Interviewer: Our subject is a mostly helical surface on an FCD domain-containing protein from Limosilactobacillus, covered by an 87-residue minibinder.

The target sequence is MTMNEIINFHGGHYRISLLKSIYRVRNQIEADIIRLAAGRHDEEGLRQAKYALARMANAETEKDRSAEYFNFIHALAMASENDVYPLLVNNFKPIYLTLGRWTCENMRSADFQREGQHLLDLVSAGQAEAAVQDNVNLIRKNYQLLSGQDDLELG

The starting binder is DLRERIRKAFDEILEEALKKVDPEYRKEFREVADEMFEKFVNHLLENNGYKSEDEIEDLLLYVFRIVLVNDPDALIVALKLKSWVLN

This is the structural model for those sequences.
């Protein structure tokens, strides 16, 4: 699935409003996950997140890197110790895989890895507000990378 | 009972959301929303013996509102991506 195939959702062109909607929903869900994960200090969930980042660094394709990014987010959802968030993240897996692949195609893998590790460091340190803000910045950056726009309103 | 309470509140949320959904996609949106309801409610009722009924209801309705009402197009795109992944 290419960016053009997603952008052409309605028989030709994906509208920027749909991309905005996707990133708004992701931001709300991930902010909740991150606050809870930083507050709970679930060592197993955070360890699984660390393993996902390591596998992402060693992935040979953008498809595999995006799959490990999804696993990273899912591990944070597990670390939130809130049973609904992993289910919700799984429901949006096709979005995560598609956007992650586009991001990997348009961003250096080392930069993507470093961004994920920085977020995990903030969560592991219990810095919930800083981690949420860091993720907001990542979402804006990814939206700008894929859309060429800086007009995403997140709240 | 708890499932019936949640279903009633969910139906109100779904009807509010459908007003925002392009008529072309309303049938598919409703089908997906119903599937999500069943999956999430079944999971929490099976795996949530230490949370109160009010906590379960509050969490589910909060999440349903985010996904269905705040930005319904994200869910529609997620579904269309499944059908467009094959190349």
């Amino acid at each position: 699935m290419t960016m053009n195939e997603i952008i052409n959702f309605h028989g030709g062109h994906y509208r920027i409003s749909l991309l905005k909607s996707i990133y708004r929903v992701r931001n709300q869900i991930e902010a909740d996950i991150i606050r809870l994960a930083a507050g709970r200090h679930d060592e197993e969930g955070l360890r699984q997140a660390k393993y996902a980042l390591a596998r992402m660094a060693n992935a040979e394709t953008e498809k595999d890197r995006s799959a490990e990014y999804f696993n990273f987010i899912h591990a944070l959802a597990m670390a939130s110790e809130n049973d609904v968030y992993p289910l919700l993240v799984n429901n949006f897996k096709p979005i995560y895989l598609t956007l992650g692949r586009w991001t990997c195609e348009n961003m250096r893998s080392a930069d993507f890895q470093r961004e994920g590790q920085h977020l995990l460091d903030l969560v592991s340190a219990g810095q919930a507000e800083a981690a949420v803000q860091d993720n907001v910045n990542l979402i804006r950056k990814n939206y700008q990378l894929l859309s060429g726009q800086d007009d995403l309103e997140l709240g | 009972d708890l499932r019936e309470r949640i279903r009633k509140a969910f139906d109100e949320i779904l009807e509010e959301a459908l007003k925002k959904v392009d008529p072309e996609y309303r049938k598919e949106f409703r089908e997906v929303a119903d599937e999500m309801f069943e999956k999430f409610v079944n999971h929490l009722l099976e795996n949530n013996g230490y949370k109160s009924e009010d906590e379960i209801e509050d969490l589910l309705l909060y999440v349903f509102r985010i996904v269905l009402v705040n930005d319904p197009d994200a869910l529609i795109v997620a579904l269309k991506l499944k059908s467009w992944v094959l190349n």

What lies on that surface?

Designer: Nonpolar target residues such as Ile22, Val25, Val84, Leu88 and Ile95, alongside polar Ser21, Arg24, Gln28 and Asp32. The binder meets them mainly through its second, third and fourth helices. Every structure and outcome here is a prediction, with no experiment behind it.

Interviewer: How would editing binder Val63 to Tyr change engagement?

Designer: It greatly weakens predicted engagement. This third-helix valine rests against target Val84 and Leu88. The variant has no reliable pose, perhaps because the ring needs too much room.

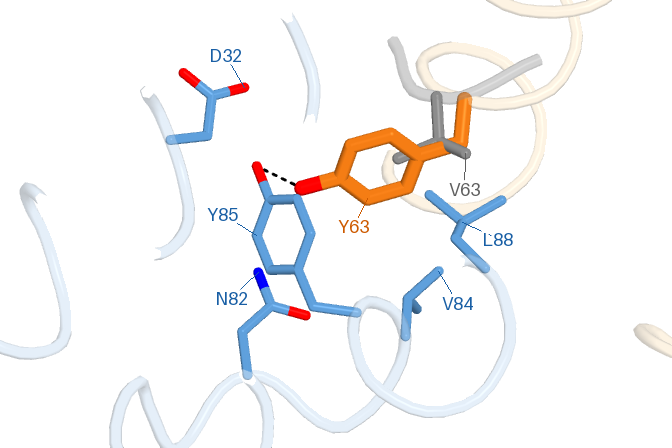
Val63 to Tyr near target Val84 and Leu88, with the old side chain gray, the new one orange and target residues blue. These views use one predicted model apiece and draw its polar contacts as dashes; a bond that most other predictions lack is treated as absent in the text.

Interviewer: Does Val67 to Asp with Ala74 to Met compromise binding?

Designer: Yes, severely in the prediction, leaving placement uncertain. Val67 meets target Leu88 and Phe92, while fourth-helix Ala74 meets target Ile22 and Val25. Burying a charge or crowding the alanine's site could each be responsible.

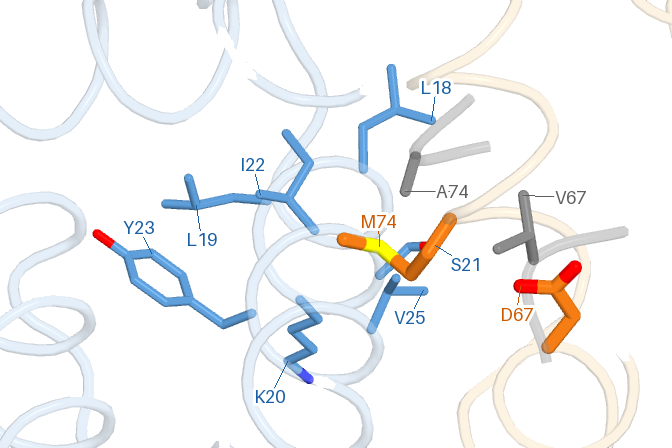
Ala74 to Met and Val67 to Asp, overlaid on the earlier pose near target Ser21, Ile22 and Val25.

Interviewer: Is Leu44 to Phe with Ala74 to Val likely to gain or lose affinity?

Designer: It is predicted to lose affinity. Second-helix Phe44 keeps leucine's contacts with target Asp83 and Val84. Val74 loses target Ile22 and its backbone hydrogen bond to Ser21, and nearby contacts loosen. That suggests crowding, though neither edit is isolated.

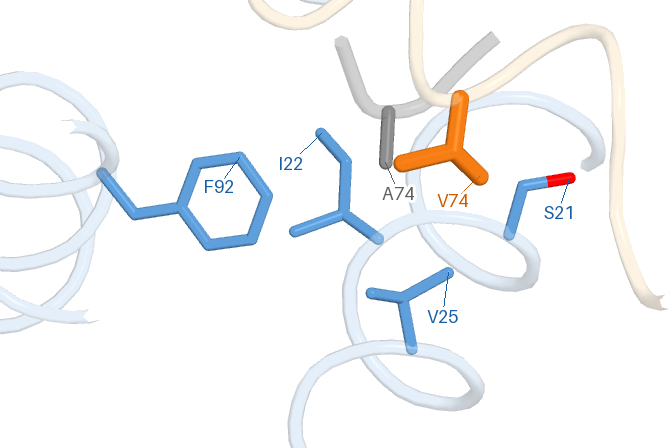
Ala74 to Val beside target Ser21, Ile22 and Val25.

Interviewer: Asp71 to Asn with Ala74 to Lys would impair recognition. True?

Designer: True, predicted recognition falls sharply, with no dependable pose. Loop residue Asp71 hydrogen-bonds to target Ser21 and forms a salt bridge with Arg24. Removing its charge could hurt, as could putting lysine against nonpolar neighbors.

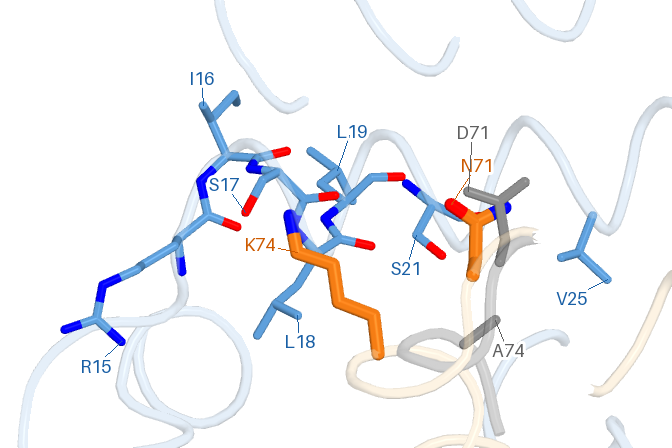
Ala74 to Lys and Asp71 to Asn, overlaid on the earlier pose near target Leu18, Ser21 and Val25.

Interviewer: What would Val77 to Leu do to engagement?

Designer: It weakens modelled engagement. This fourth-helix position keeps target Leu18 and Ile22 and adds Met3, so the contacts don't explain the decline.

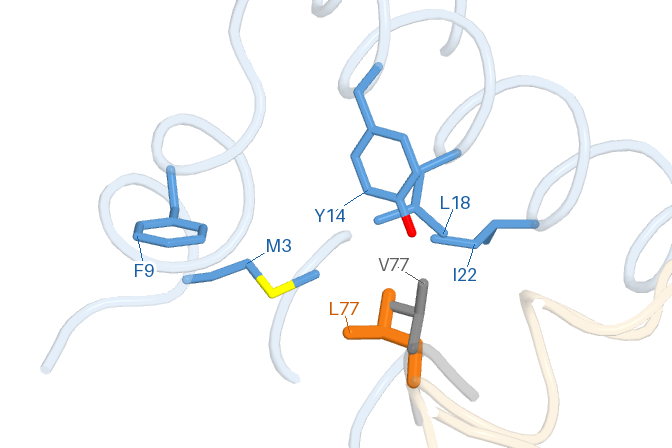
Val77 to Leu among target Met3, Leu18 and Ile22.

Interviewer: Does Leu60 to Tyr compromise binding?

Designer: Yes, the prediction is worse. Third-helix Leu60 only grazes target Val84. Tyrosine presses closer, but binder Lys39 and Phe40 lose target Asn91, and Leu44 loses Val84. The ring may displace the second helix.

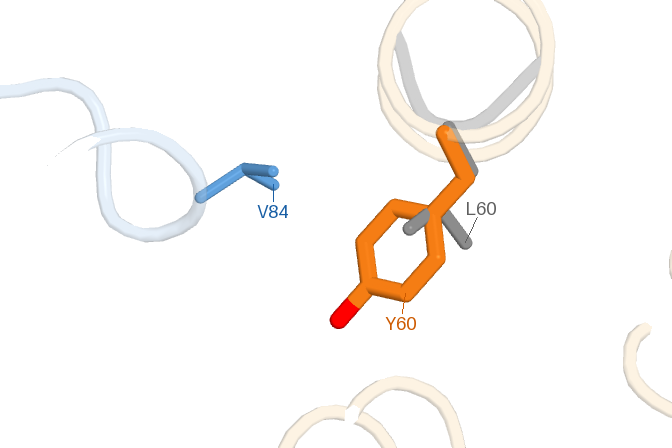
Leu60 to Tyr beside target Val84.

Interviewer: Should Ala78 to Leu gain or lose affinity?

Designer: Probably neither; predicted affinity roughly holds, and alanine stays. Leucine extends the fourth helix's reach from target Ile95 to Asn91 and Pro94, but binder Asp71 and Ala74 lose backbone hydrogen bonds to target Ser21, possibly cancelling the benefit.

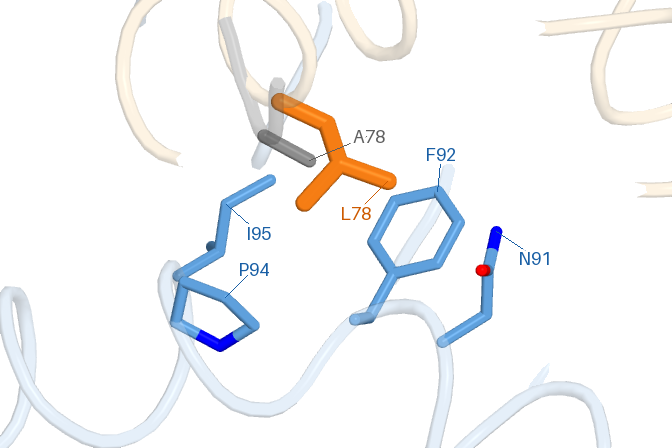
Ala78 to Leu near target Asn91, Pro94 and Ile95.

Interviewer: Met36 to Tyr would impair recognition. True?

Designer: True, heavily so in the prediction, with no trustworthy pose. Second-helix Met36 just brushes target Asn91, so a rigid ring may instead upset the binder's own packing.

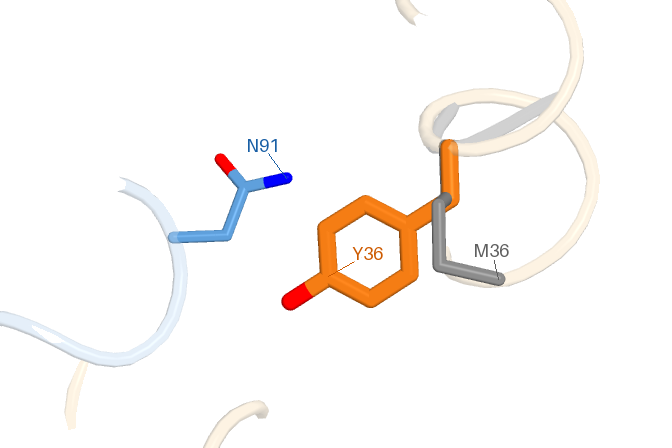
Met36 to Tyr beside target Asn91.

Interviewer: How would Asp71 to Glu change engagement?

Designer: It strengthens predicted engagement and enters the working design. Glutamate keeps the salt bridge to target Arg24, a hydrogen bond to Ser21 and contact with Val25. Its length may suit the gap, although its backbone bond to Ser21 disappears, as does binder Lys39's bond to target Asn91.

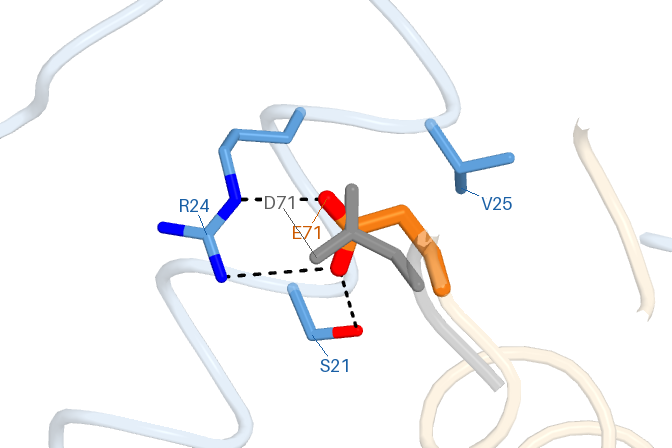
Asp71 to Glu with target Ser21, Arg24 and Val25.

Interviewer: Does Leu59 to Met with Glu71 to Asn compromise binding relative to that working design?

Designer: Yes, predicted binding declines. Third-helix Met59 keeps target Val84 but loses Asn82. Asn71 trades target Ser21 and Arg24 for a hydrogen bond to Gln28. The missing salt bridge is a plausible cause, but the edits came together.

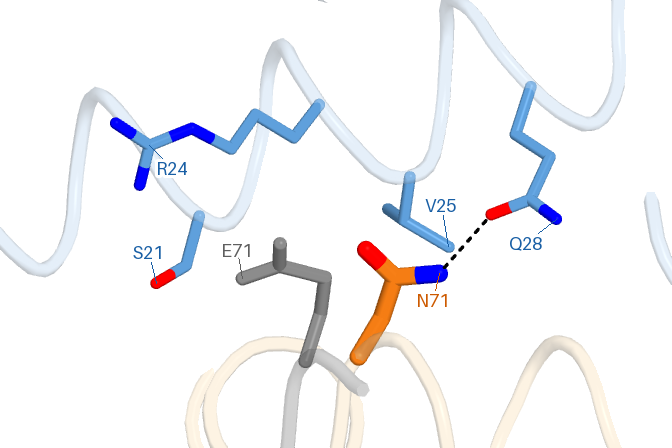
Glu71 to Asn near target Ser21, Arg24, Val25 and Gln28.

Interviewer: Is Leu60 to Gly likely to gain or lose affinity?

Designer: A large loss is predicted, and placement becomes unreliable. Leucine hardly reaches target Val84, so glycine may act by weakening the helix and hollowing the binder's core.

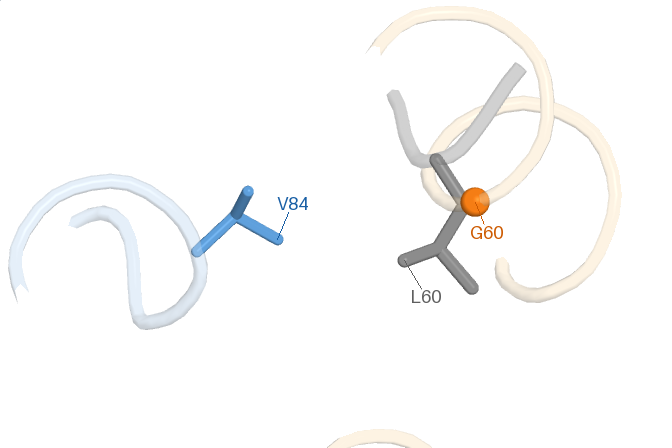
Leu60 to Gly beside target Val84.

Interviewer: Ile66 to Val with Ala74 to Gly would impair recognition. True?

Designer: True, predicted recognition drops steeply, without a credible pose. Third-helix Ile66 lies against target Gln28, and Ala74 against Ile22 and Val25. Both edits remove nonpolar bulk, and either might loosen the fit.

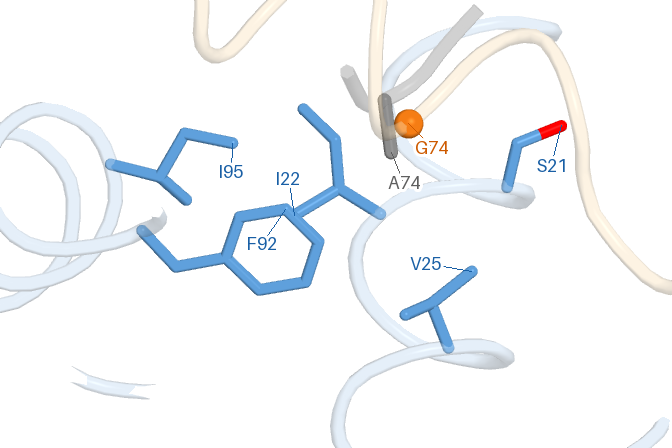
Ala74 to Gly near target Ser21, Ile22 and Val25.

Interviewer: How would Tyr62 to Arg affect engagement?

Designer: Modelled engagement is about unchanged, and tyrosine stays. From the third helix, it hydrogen-bonds to target Asp32 and rests against it. Arginine substitutes a salt bridge, apparently an even trade.

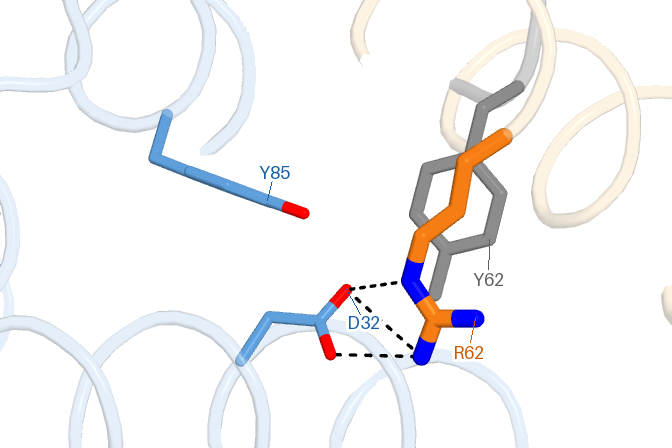
Tyr62 to Arg near target Asp32 and Tyr85.

Interviewer: Does Leu60 to Met compromise binding?

Designer: Yes, predicted binding suffers. Both side chains merely skim target Val84, so contacts offer no explanation. Since tyrosine and glycine also fare worse, leucine's shape may support the binder's fold.

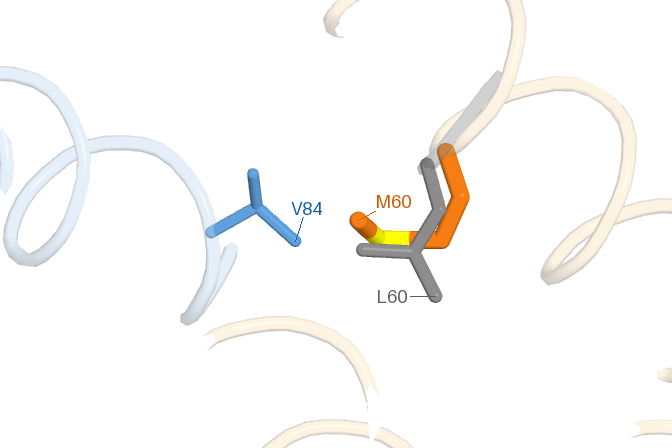
Leu60 to Met beside target Val84.

Interviewer: Would you expect His43 to Val to gain or lose affinity?

Designer: A gain is predicted, and the working design takes it. Both residues meet target Leu87 from the second helix, but nonpolar valine may suit it better. Binder Lys39 also gains Leu87, while binder Val77 and Val85 reach target Ile6 and Pro94, respectively.

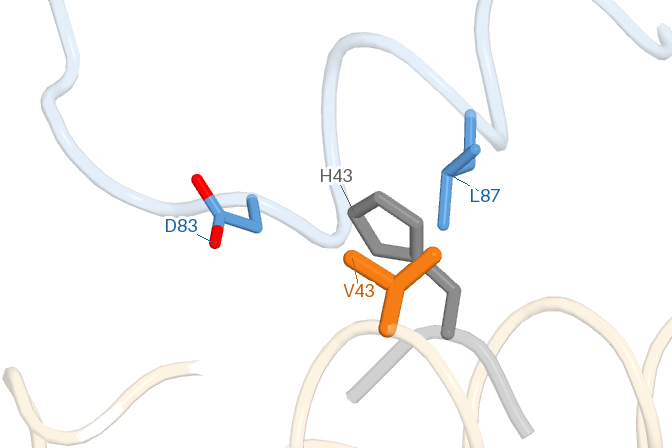
His43 to Val beside target Asp83 and Leu87.

Interviewer: Tyr62 to Asn with Val67 to Ile would impair recognition. True?

Designer: True, predicted recognition is far poorer. Ile67 keeps target Phe92 and adds Leu88, but Asn62 loses Asp32 and finds no lasting partner. Asparagine may be too short where tyrosine and arginine reach, though isoleucine could share the blame.

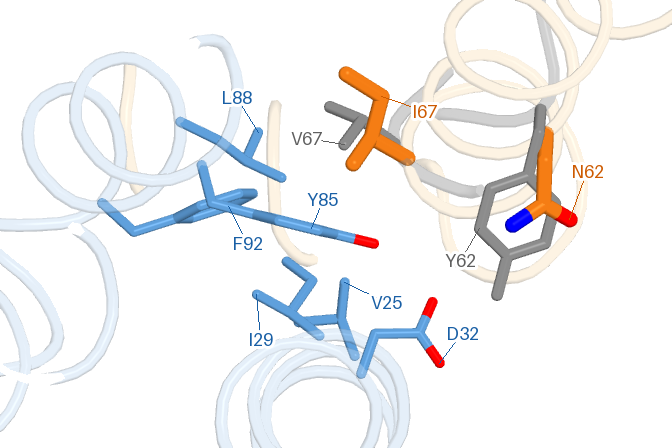
Val67 to Ile and Tyr62 to Asn near target Asp32, Leu88 and Phe92.

Interviewer: How would Ala78 to Leu change engagement in the present working design?

Designer: Here it weakens predicted engagement. Leucine again adds target Asn91 and Pro94 to Ile95, but binder Val85 loses Pro94. In both settings, the extra bulk seems to cost contacts elsewhere.

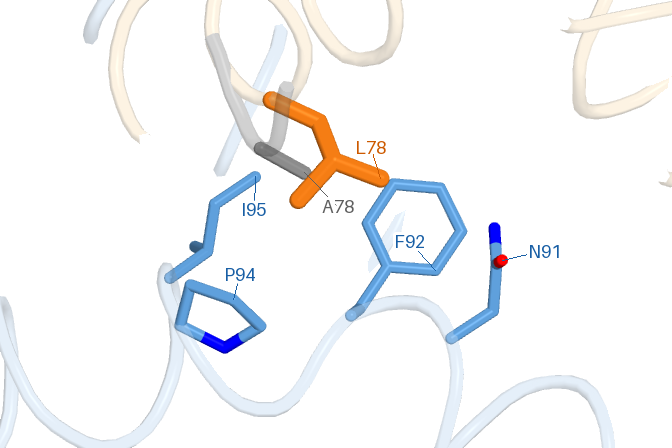
Ala78 to Leu near target Asn91, Pro94 and Ile95.

Interviewer: Does Leu59 to Phe with Ile66 to Leu compromise binding?

Designer: No, predicted binding improves, and both edits are kept. Phe59 spreads from target Val84 to Asn82 and Tyr85. Leu66 retains target Gln28, which binder Tyr62 now hydrogen-bonds. Some contacts lapse, including binder Val63's with target Val84. The ring's broader coverage may help, but neither edit can take sole credit.

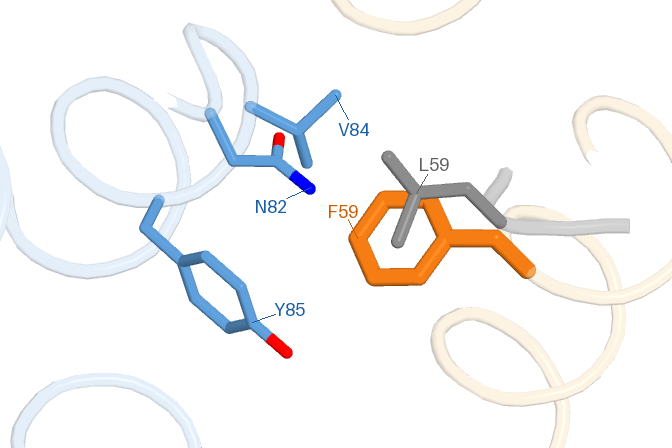
Leu59 to Phe against target Asn82, Val84 and Tyr85.

Interviewer: Which design is best overall?

Designer: That one, combining His43 to Val, Leu59 to Phe, Ile66 to Leu and Asp71 to Glu. It is predicted to bind far better than the start, with a confidently modelled interface.

Its sequence is DLRERIRKAFDEILEEALKKVDPEYRKEFREVADEMFEKFVNVLLENNGYKSEDEIEDFLLYVFRLVLVNEPDALIVALKLKSWVLN

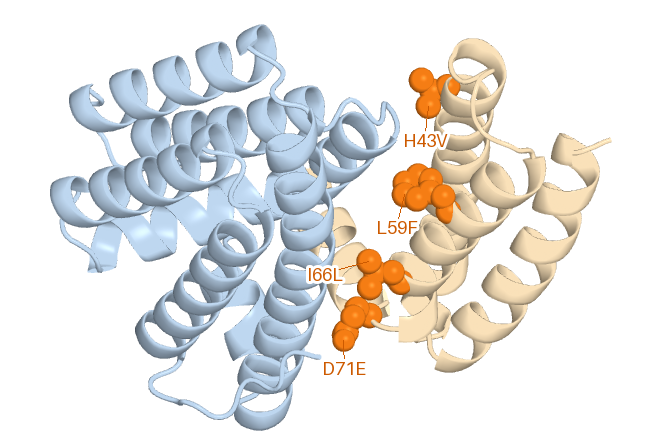
The final complex, with the target pale blue, the binder pale orange and side chains changed from the start as orange spheres.

Interviewer: What does this target want from a binder?

Designer: The predictions favor nonpolar coverage of target Val84 and its neighbors by binder Phe40, Val43, Leu44 and Phe59, with Val67 against target Phe92. Binder Ala74, Val77, Ala78 and Leu81 cover the patch around target Ile22 and Ile95. Among polar contacts, they favor glutamate at binder position 71 for target Ser21 and Arg24, and a long hydrogen-bond donor at 62 for target Asp32, with Leu66 against target Gln28.

They disfavor tyrosine at binder positions 36 and 63, replacing Leu60, and enlarging Val77 or Ala78. Keeping Ala74 and the charge at 71 also looks prudent, although that evidence comes from paired edits.